# Refining a minibinder against a uracil-DNA glycosylase

The target was a protein from Oscillospiraceae in the uracil-DNA glycosylase superfamily, a group known for removing uracil from DNA.

Target sequence: MSEPRISSFAPVCSPESRVLILGTMASPASLRAGFFYGHPQNAFWRILAELTGDDPGVSPTEKRAFLLRRRIALWDTLESCARDGALDSAIRDERPSDIAGLAARCPALRAVFLNGGAALRFYKKYHAPQVALPYFGLPSTSPANARGGYAAKWKAWRALLPYLA

The site centred on a strand, Tyr135 to Leu138, with loops and helices around it. A 72-residue minibinder faced it with two helices.

Starting binder: SKPVSDKSAENYAETVMRESEETMKNGDKDDRKQAAANLKNAMPFFKANGQKKLYKKTKKKYKKLKKLLKKQ

Structure prediction before any mutation:
Amino acid sequence: MSEPRISSFAPVCSPESRVLILGTMASPASLRAGFFYGHPQNAFWRILAELTGDDPGVSPTEKRAFLLRRRIALWDTLESCARDGALDSAIRDERPSDIAGLAARCPALRAVFLNGGAALRFYKKYHAPQVALPYFGLPSTSPANARGGYAAKWKAWRALLPYLA
Amino acid sequence: SKPVSDKSAENYAETVMRESEETMKNGDKDDRKQAAANLKNAMPFFKANGQKKLYKKTKKKYKKLKKLLKKQ
Repeated sequence: MSEPRISSFAPVCSPESRVLILGTMASPASLRAGFFYGHPQNAFWRILAELTGDDPGVSPTEKRAFLLRRRIALWDTLESCARDGALDSAIRDERPSDIAGLAARCPALRAVFLNGGAALRFYKKYHAPQVALPYFGLPSTSPANARGGYAAKWKAWRALLPYLA
Repeated sequence: SKPVSDKSAENYAETVMRESEETMKNGDKDDRKQAAANLKNAMPFFKANGQKKLYKKTKKKYKKLKKLLKKQ
């Protein structure tokens, strides 16, 4: 029997969003927490707080408000998949998110940032041919990515700043 | 969607060039692989938008970084 299908969260976006950040698919920790990047050791929210000088808060409602006021759209490259465990390498039978539709609803978008290698690979496979925006792969914020520590991730993620200005 | 401006294309090129140079100075092999992918992925964007100068500049930087990766 195949593993049950999992679904990504609904996107966070507005017509004023300037930057789109995409992961692959919610981790088990995020699914339990009920919102993107819910693992306590995931660097995502800390990185965005430090880049923007603003506080995302702790609840999903606060984090959505933070993203919207900072003009950051957030989603995943896959809308659903089958997955055994937490690893992106275990993803099977993936269905892509409607990123082209999101981009059309967010005409202020200037660039797309892919959180991790799998997100970049799925974006190139399903979305890049249909979305006319600059896009960049970034080091994963997942705690499973120990490479270079926080400072290396922070430095790479500064690429967002010119697109938010 | 909005038309691509020359400023948007210049910002894209500047971003991937800066990342490439930084990883050559201070990055490890995986940082350099990421920077190379971003350079490669930018080239179709420049070609599709008639940015011939930026396309050639990006291609040159990509080839330089790929040669460095082969020596590692």

All structures and effects on binding described here were predicted by computer, not measured in a laboratory. Each variant was built from the running best and compared with it. Residues numbered above 100 belong to the target, and the rest to the binder.

## The central strand and the binder's N-terminus

The first variant combined Val16Ile and Arg18Lys in helix 1, where Val16 rested on the target's Phe136 and Arg18 had no steady partner. Predicted affinity fell sharply. Ile16 still met Phe136 and Lys18 remained unpaired, so the contacts did not explain the loss, and neither mutation could be blamed alone.

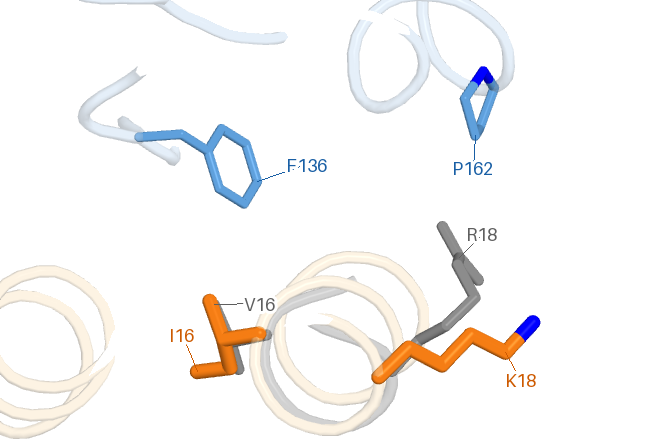
Val16Ile and Arg18Lys near the target's Phe136 and Pro162, with old side chains gray, new ones orange and target residues blue. Only one of the repeated predictions is pictured each time, with dashes for its possible hydrogen bonds; the description keeps to bonds found in a majority of the models.

Asn41Tyr replaced a helix 2 residue that hydrogen-bonded to Lys124 and lay against both Lys124 and Tyr135. The variant was predicted to bind far more weakly. It could not be placed on the target with confidence, perhaps because a bulky ring did not fit where the compact amide had.

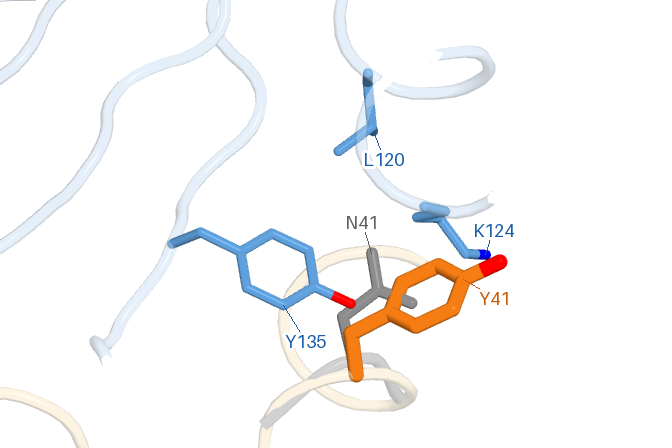
Asn41Tyr, overlaid on the earlier pose, with the target's Leu120, Lys124 and Tyr135.

Lys2Arg altered the binder's N-terminal loop, where the lysine grazed Pro107. Predicted affinity held level. Arg2 found no lasting partner, suggesting that this position contributed little.

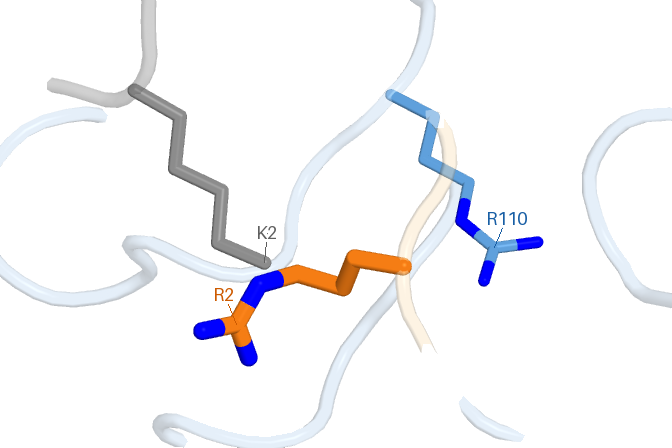
Lys2Arg near the target's Arg110, with the old binder overlaid on the new pose.

Lys2Glu came paired with Asn38Ser. Lys2 had only its light touch on Pro107, while Asn38, in helix 2, lay on Phe136 and hydrogen-bonded to the backbone of Gly137. The modelled interaction got weaker. The binder adopted a different pose, with Glu2 unpaired and Ser38 touching Phe136 but missing the hydrogen bond. Serine may have been too short, although the charge reversal could also have mattered. The starting design remained the running best.

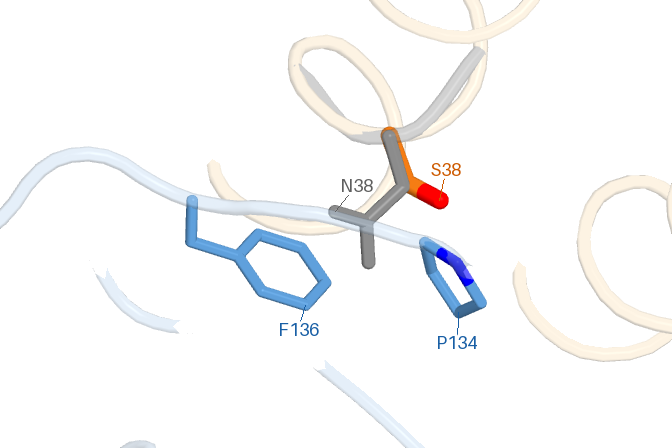
Asn38Ser near the target's Pro134 and Phe136, with the old binder overlaid on the new pose.

## Around Gly137 and Phe136

Gln34Phe changed a helix 2 residue whose only contact was Gly137. Predicted affinity rose, and this variant became the running best. Phe34 spread across Gly116, Gly117, Gly137, Leu138 and Pro139, although the binder's Glu22 lost its salt bridge to Lys155. Glycines leave the backbone accessible, and a hydrophobic side chain probably covered this surface better than a polar amide.

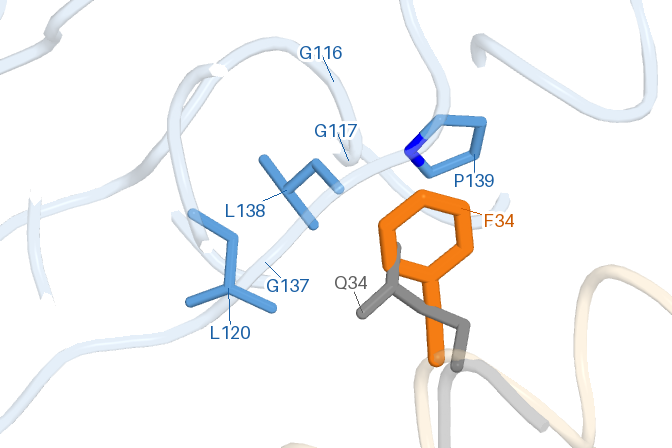
Gln34Phe with the target's Gly116, Gly117, Leu120 and Gly137 to Pro139.

Tyr12Arg and Phe34Arg exchanged two rings for positive charges. Tyr12, in helix 1, had rested on Pro134 and Phe136 and hydrogen-bonded to the Tyr135 backbone, while Phe34 covered the glycine-rich patch. The pair was predicted to bind much worse. The pose shifted, Arg12 lacked the hydrogen bond, Arg34 missed Gly116 and Gly117, and Phe45 left Leu133. Charge on these largely nonpolar surfaces was a plausible cause, but the two effects could not be separated.

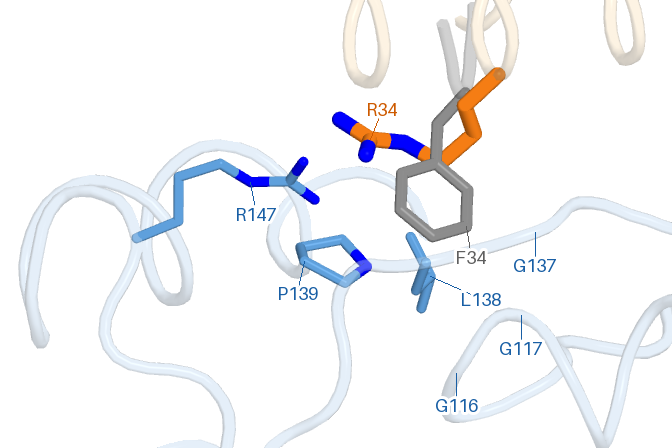
Phe34Arg with the target's Gly116, Gly117, Gly137 to Pro139 and Arg147.

Glu19Met, in helix 1, was tried with Asp28Leu, in the following loop. Neither acid had a steady contact in the running best, though Asp28 had paired with Arg147 in the starting design. The modelled interaction got stronger, and both mutations were carried forward. Met19 settled on Phe136, while Leu28 brushed Arg147, Gly148 and Ala152. Replacing idle charges with nonpolar contact probably helped, though neither mutation was tested alone.

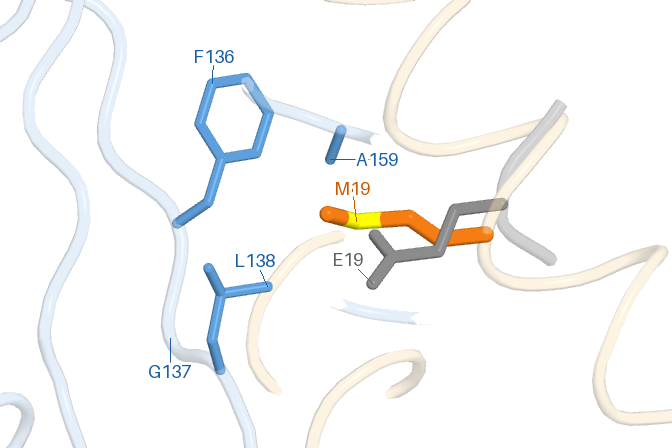
Glu19Met with the target's Phe136, Gly137, Leu138 and Ala159.

Phe34Met put a flexible chain in place of the ring on the glycine-rich patch. Predicted affinity was essentially unchanged, and Phe34 stayed. Met34 touched only Gly137, while Leu28 leaned more firmly on Arg147. Since glutamine had made the same contact as methionine, hydrophobic character may have mattered more here than breadth of coverage.

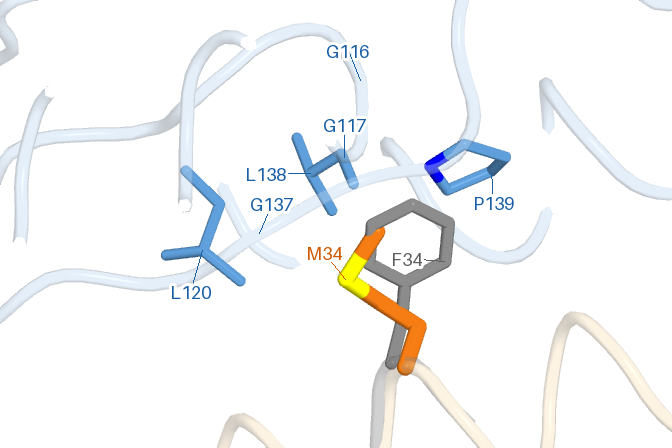
Phe34Met with the target's Gly116, Gly117, Leu120 and Gly137 to Pro139.

## From Tyr163 across to the Arg147 loop

Ser8Leu enlarged a helix 1 residue with no steady target contact. The variant was predicted to bind about as well as before and was not kept. Leu8 reached Arg110, Pro134 and Tyr163, and the binder's Asn11 and Thr15 gained hydrogen bonds to Tyr163. These additions brought no evident benefit, a reminder that extra contacts need not improve a prediction.

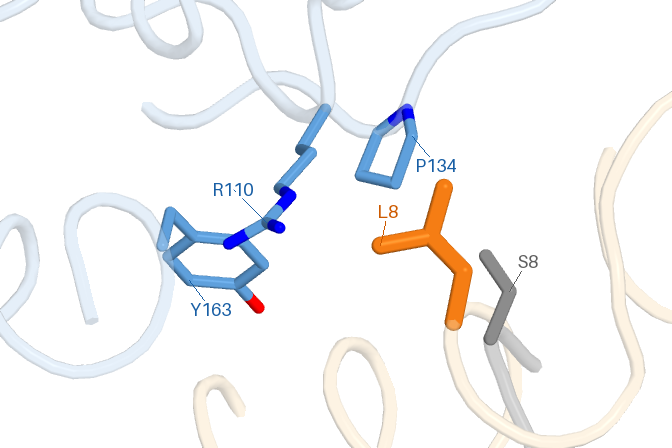
Ser8Leu with the target's Arg110, Pro134 and Tyr163.

Asn38Phe removed the amide that lay on Phe136 and bonded to the Gly137 backbone. Predicted affinity dropped steeply. Phe38 made no stable contact, and in the shifted pose Met19 left Phe136, Asp30 lost its salt bridge to Arg147, and Phe34 slipped off Gly116. The ring could not replace the hydrogen bond and was probably too large as well.

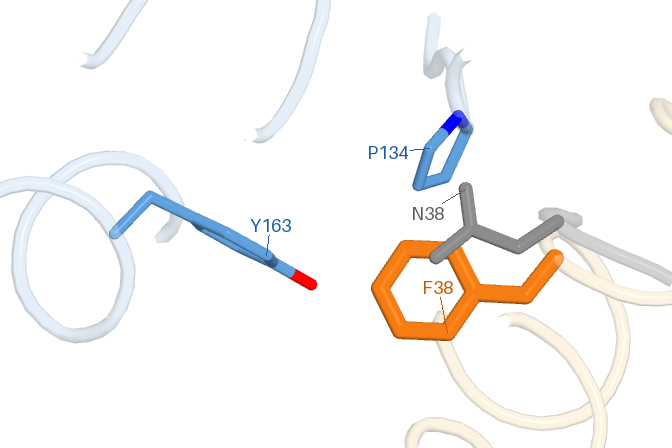
Asn38Phe near the target's Pro134 and Tyr163, with the old binder overlaid on the new pose.

Arg18His and Asp30Ser changed the unpaired arginine and the helix 2 aspartate that formed a salt bridge with Arg147. The modelled interaction stayed about the same, so neither was adopted. His18 had no partner, but Ser30 hydrogen-bonded to Arg147, Leu28 pressed against that arginine, and Glu22 regained Lys155. Together these may have offset the missing salt bridge.

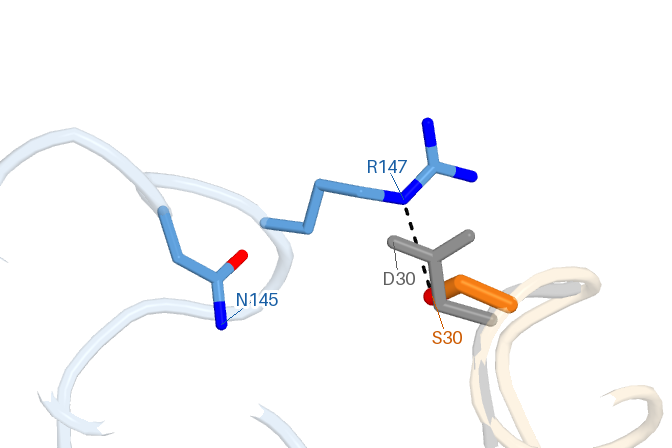
Asp30Ser with the target's Asn145 and Arg147.

Tyr12Arg returned alongside Phe45Leu. Tyr12 held Pro134, Phe136 and the Tyr135 backbone, and Phe45, in helix 2, covered Leu133 and Pro134. This variant was predicted to bind far more weakly. No reliable pose emerged, possibly because both rings around Pro134 had gone at once.

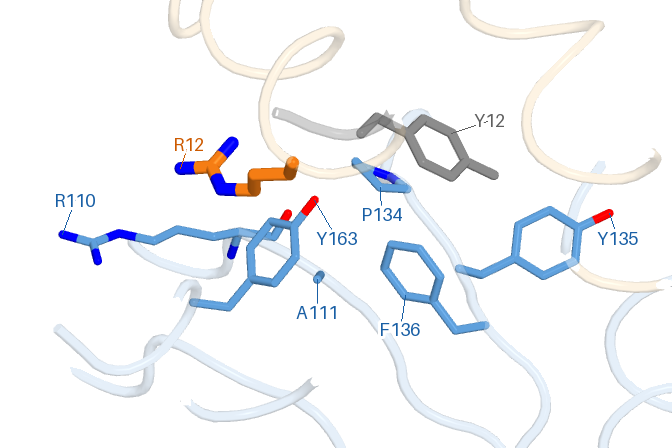
Tyr12Arg, overlaid on the earlier pose, with the target's Arg110, Ala111, Pro134 to Phe136 and Tyr163.

Leu28Phe enlarged the loop residue that skimmed Arg147, Gly148 and Ala152. Predicted affinity hardly moved, and Leu28 was retained. Phe28 sat against Gly148 and Ala152, so this edge of the site appeared to accept a ring without rewarding it.

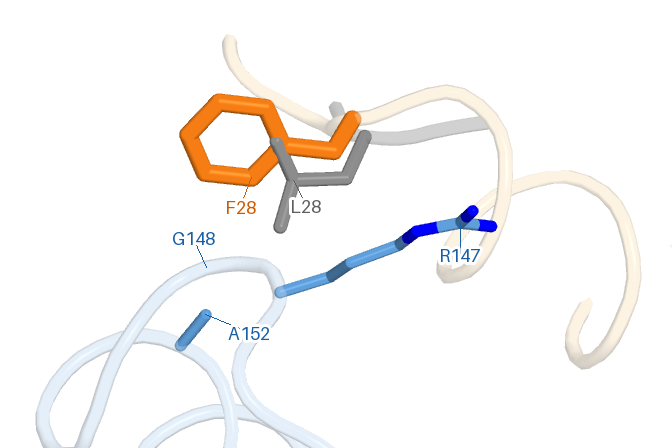
Leu28Phe with the target's Arg147, Gly148 and Ala152.

## Along the strand and its flanking helices

Tyr12Ala and Phe34Leu trimmed the tyrosine bonded to the Tyr135 backbone and the phenylalanine on the glycine-rich patch. The modelled interaction got much weaker. Ala12 touched Pro134 and bonded through its backbone to Tyr163, but lost Phe136 and Tyr135. Leu34 kept Gly137, Leu138 and Pro139, while Met19 came off Phe136. Reduced coverage of the strand was a likely cause.

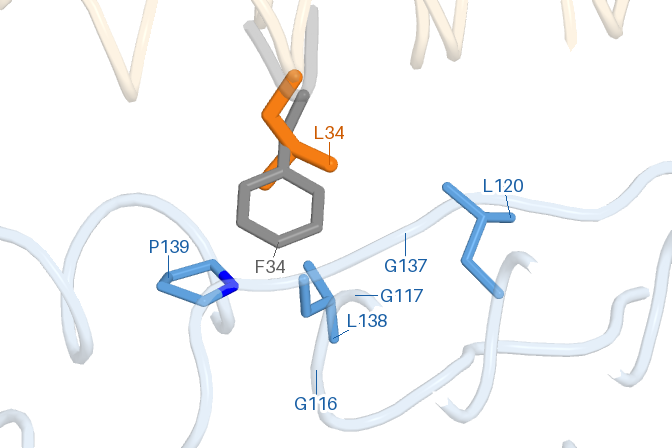
Phe34Leu with the target's Gly116, Gly117, Leu120 and Gly137 to Pro139.

Phe34Ser and Asn41Phe took the ring off the glycine-rich patch and added one where Asn41 had met Lys124 and Tyr135. Predicted affinity fell a long way. The binder had no dependable placement, echoing Asn41Tyr, although the small, polar Ser34 may have contributed too.

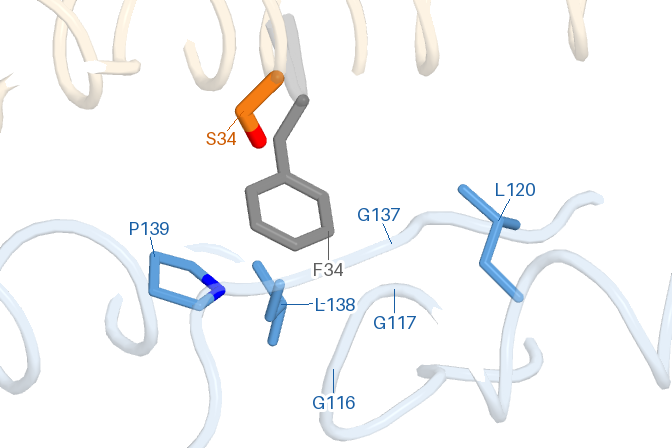
Phe34Ser, overlaid on the earlier pose, with the target's Gly116, Gly117, Leu120 and Gly137 to Pro139.

Phe34Leu was then combined with Ala37Val, changing the ring on the patch and a helix 2 alanine that just reached Leu120. Predicted binding was comparable to that of the running best, which stayed in place. Leu34 again covered Gly137 to Pro139, Val37 only grazed Leu120, and contacts appeared from Tyr12 to Tyr163 and from Glu22 to Lys155. Leucine's tolerance here pointed to Tyr12Ala as the main problem in the earlier pair, unless Val37 was compensating.

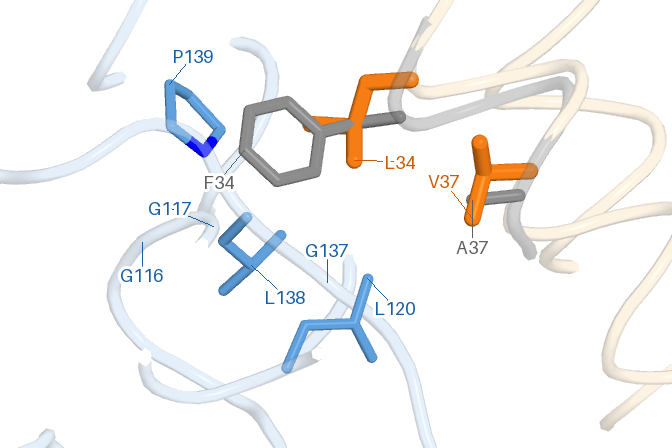
Phe34Leu and Ala37Val with the target's Gly116, Gly117, Leu120 and Gly137 to Pro139.

Arg18Tyr and Asn38Leu replaced the unpaired arginine and the asparagine held between Phe136 and the Gly137 backbone. The variant was predicted to bind far worse. Its position on the target was uncertain. Leucine is close to asparagine in size but its side chain cannot hydrogen-bond, which suggested that polarity mattered, though Tyr18 could not be cleared.

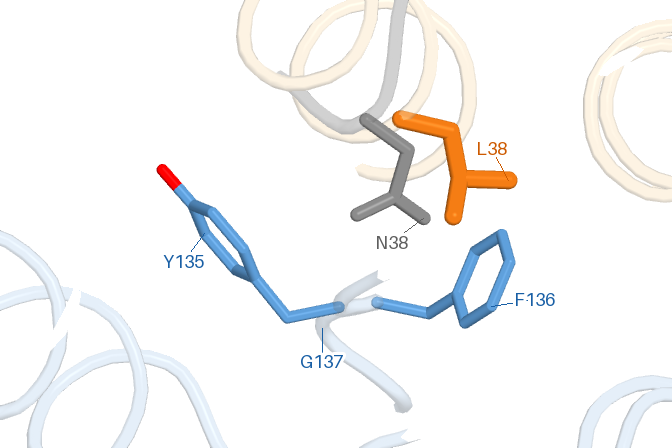
Asn38Leu, overlaid on the earlier pose, with the target's Tyr135, Phe136 and Gly137.

Asn11Leu, in helix 1, came with Asp31Glu, in helix 2. Asn11 had lightly touched Tyr163, and Asp31 had skimmed Pro139. The pair was predicted to bind more tightly and became the running best. Leu11 nestled against Pro162 and Tyr163, Glu31 formed a salt bridge with Lys155, and the Tyr12 backbone bonded to Tyr163. A nonpolar side chain against two rings and an acid with longer reach were both plausible gains, but their shares were unknown.

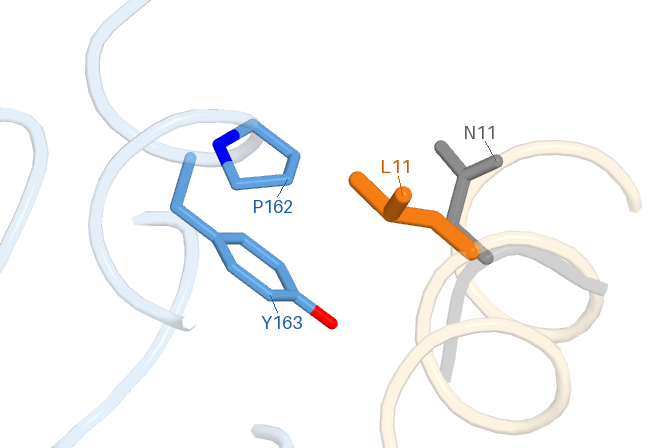
Asn11Leu with the target's Pro162 and Tyr163.

## The whole interface

The best design overall carried Asn11Leu, Glu19Met, Asp28Leu, Asp31Glu and Gln34Phe. It was predicted to bind far better than the starting design, with a confidently modelled interface.

Final binder: SKPVSDKSAELYAETVMRMSEETMKNGLKDERKFAAANLKNAMPFFKANGQKKLYKKTKKKYKKLKKLLKKQ

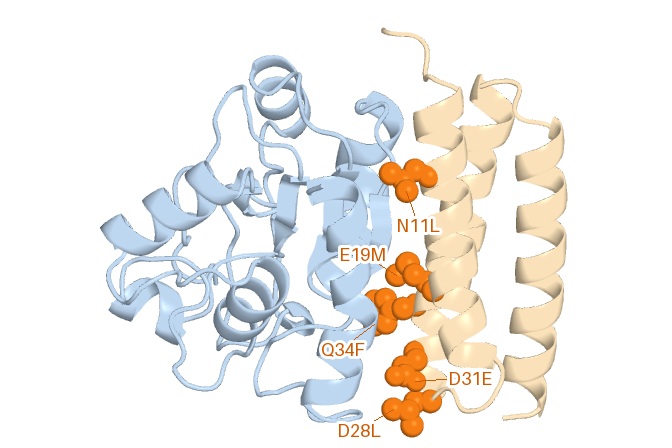
The final complex, with the target pale blue, the binder pale orange and side chains that differ from the start as orange spheres.

The predictions favored nonpolar coverage of the target's strand, held in register by hydrogen bonds. The binder's Tyr12 supplied both, with Thr15, Val16 and Met19 also on Phe136, and Phe45 on Leu133 and Pro134. Position 34 suited a sizeable hydrophobic side chain, with methionine matching phenylalanine. Positions 38 and 41 favored asparagine, bonding to the Gly137 backbone and Lys124 respectively.

At the edges, the favored design placed Leu11 on Pro162 and Tyr163, and set Glu22, Asp30 and Glu31 opposite the target's Arg158, Arg147 and Lys155. Positions 2, 8 and 28 offered little further gain in the single mutations tried.

The predictions argued against rings at positions 38 and 41. With less certainty, because these mutations came in pairs, they also disfavored giving up Tyr12, putting serine or leucine at 38, putting arginine or serine at 34, and combining Val16Ile with Arg18Lys.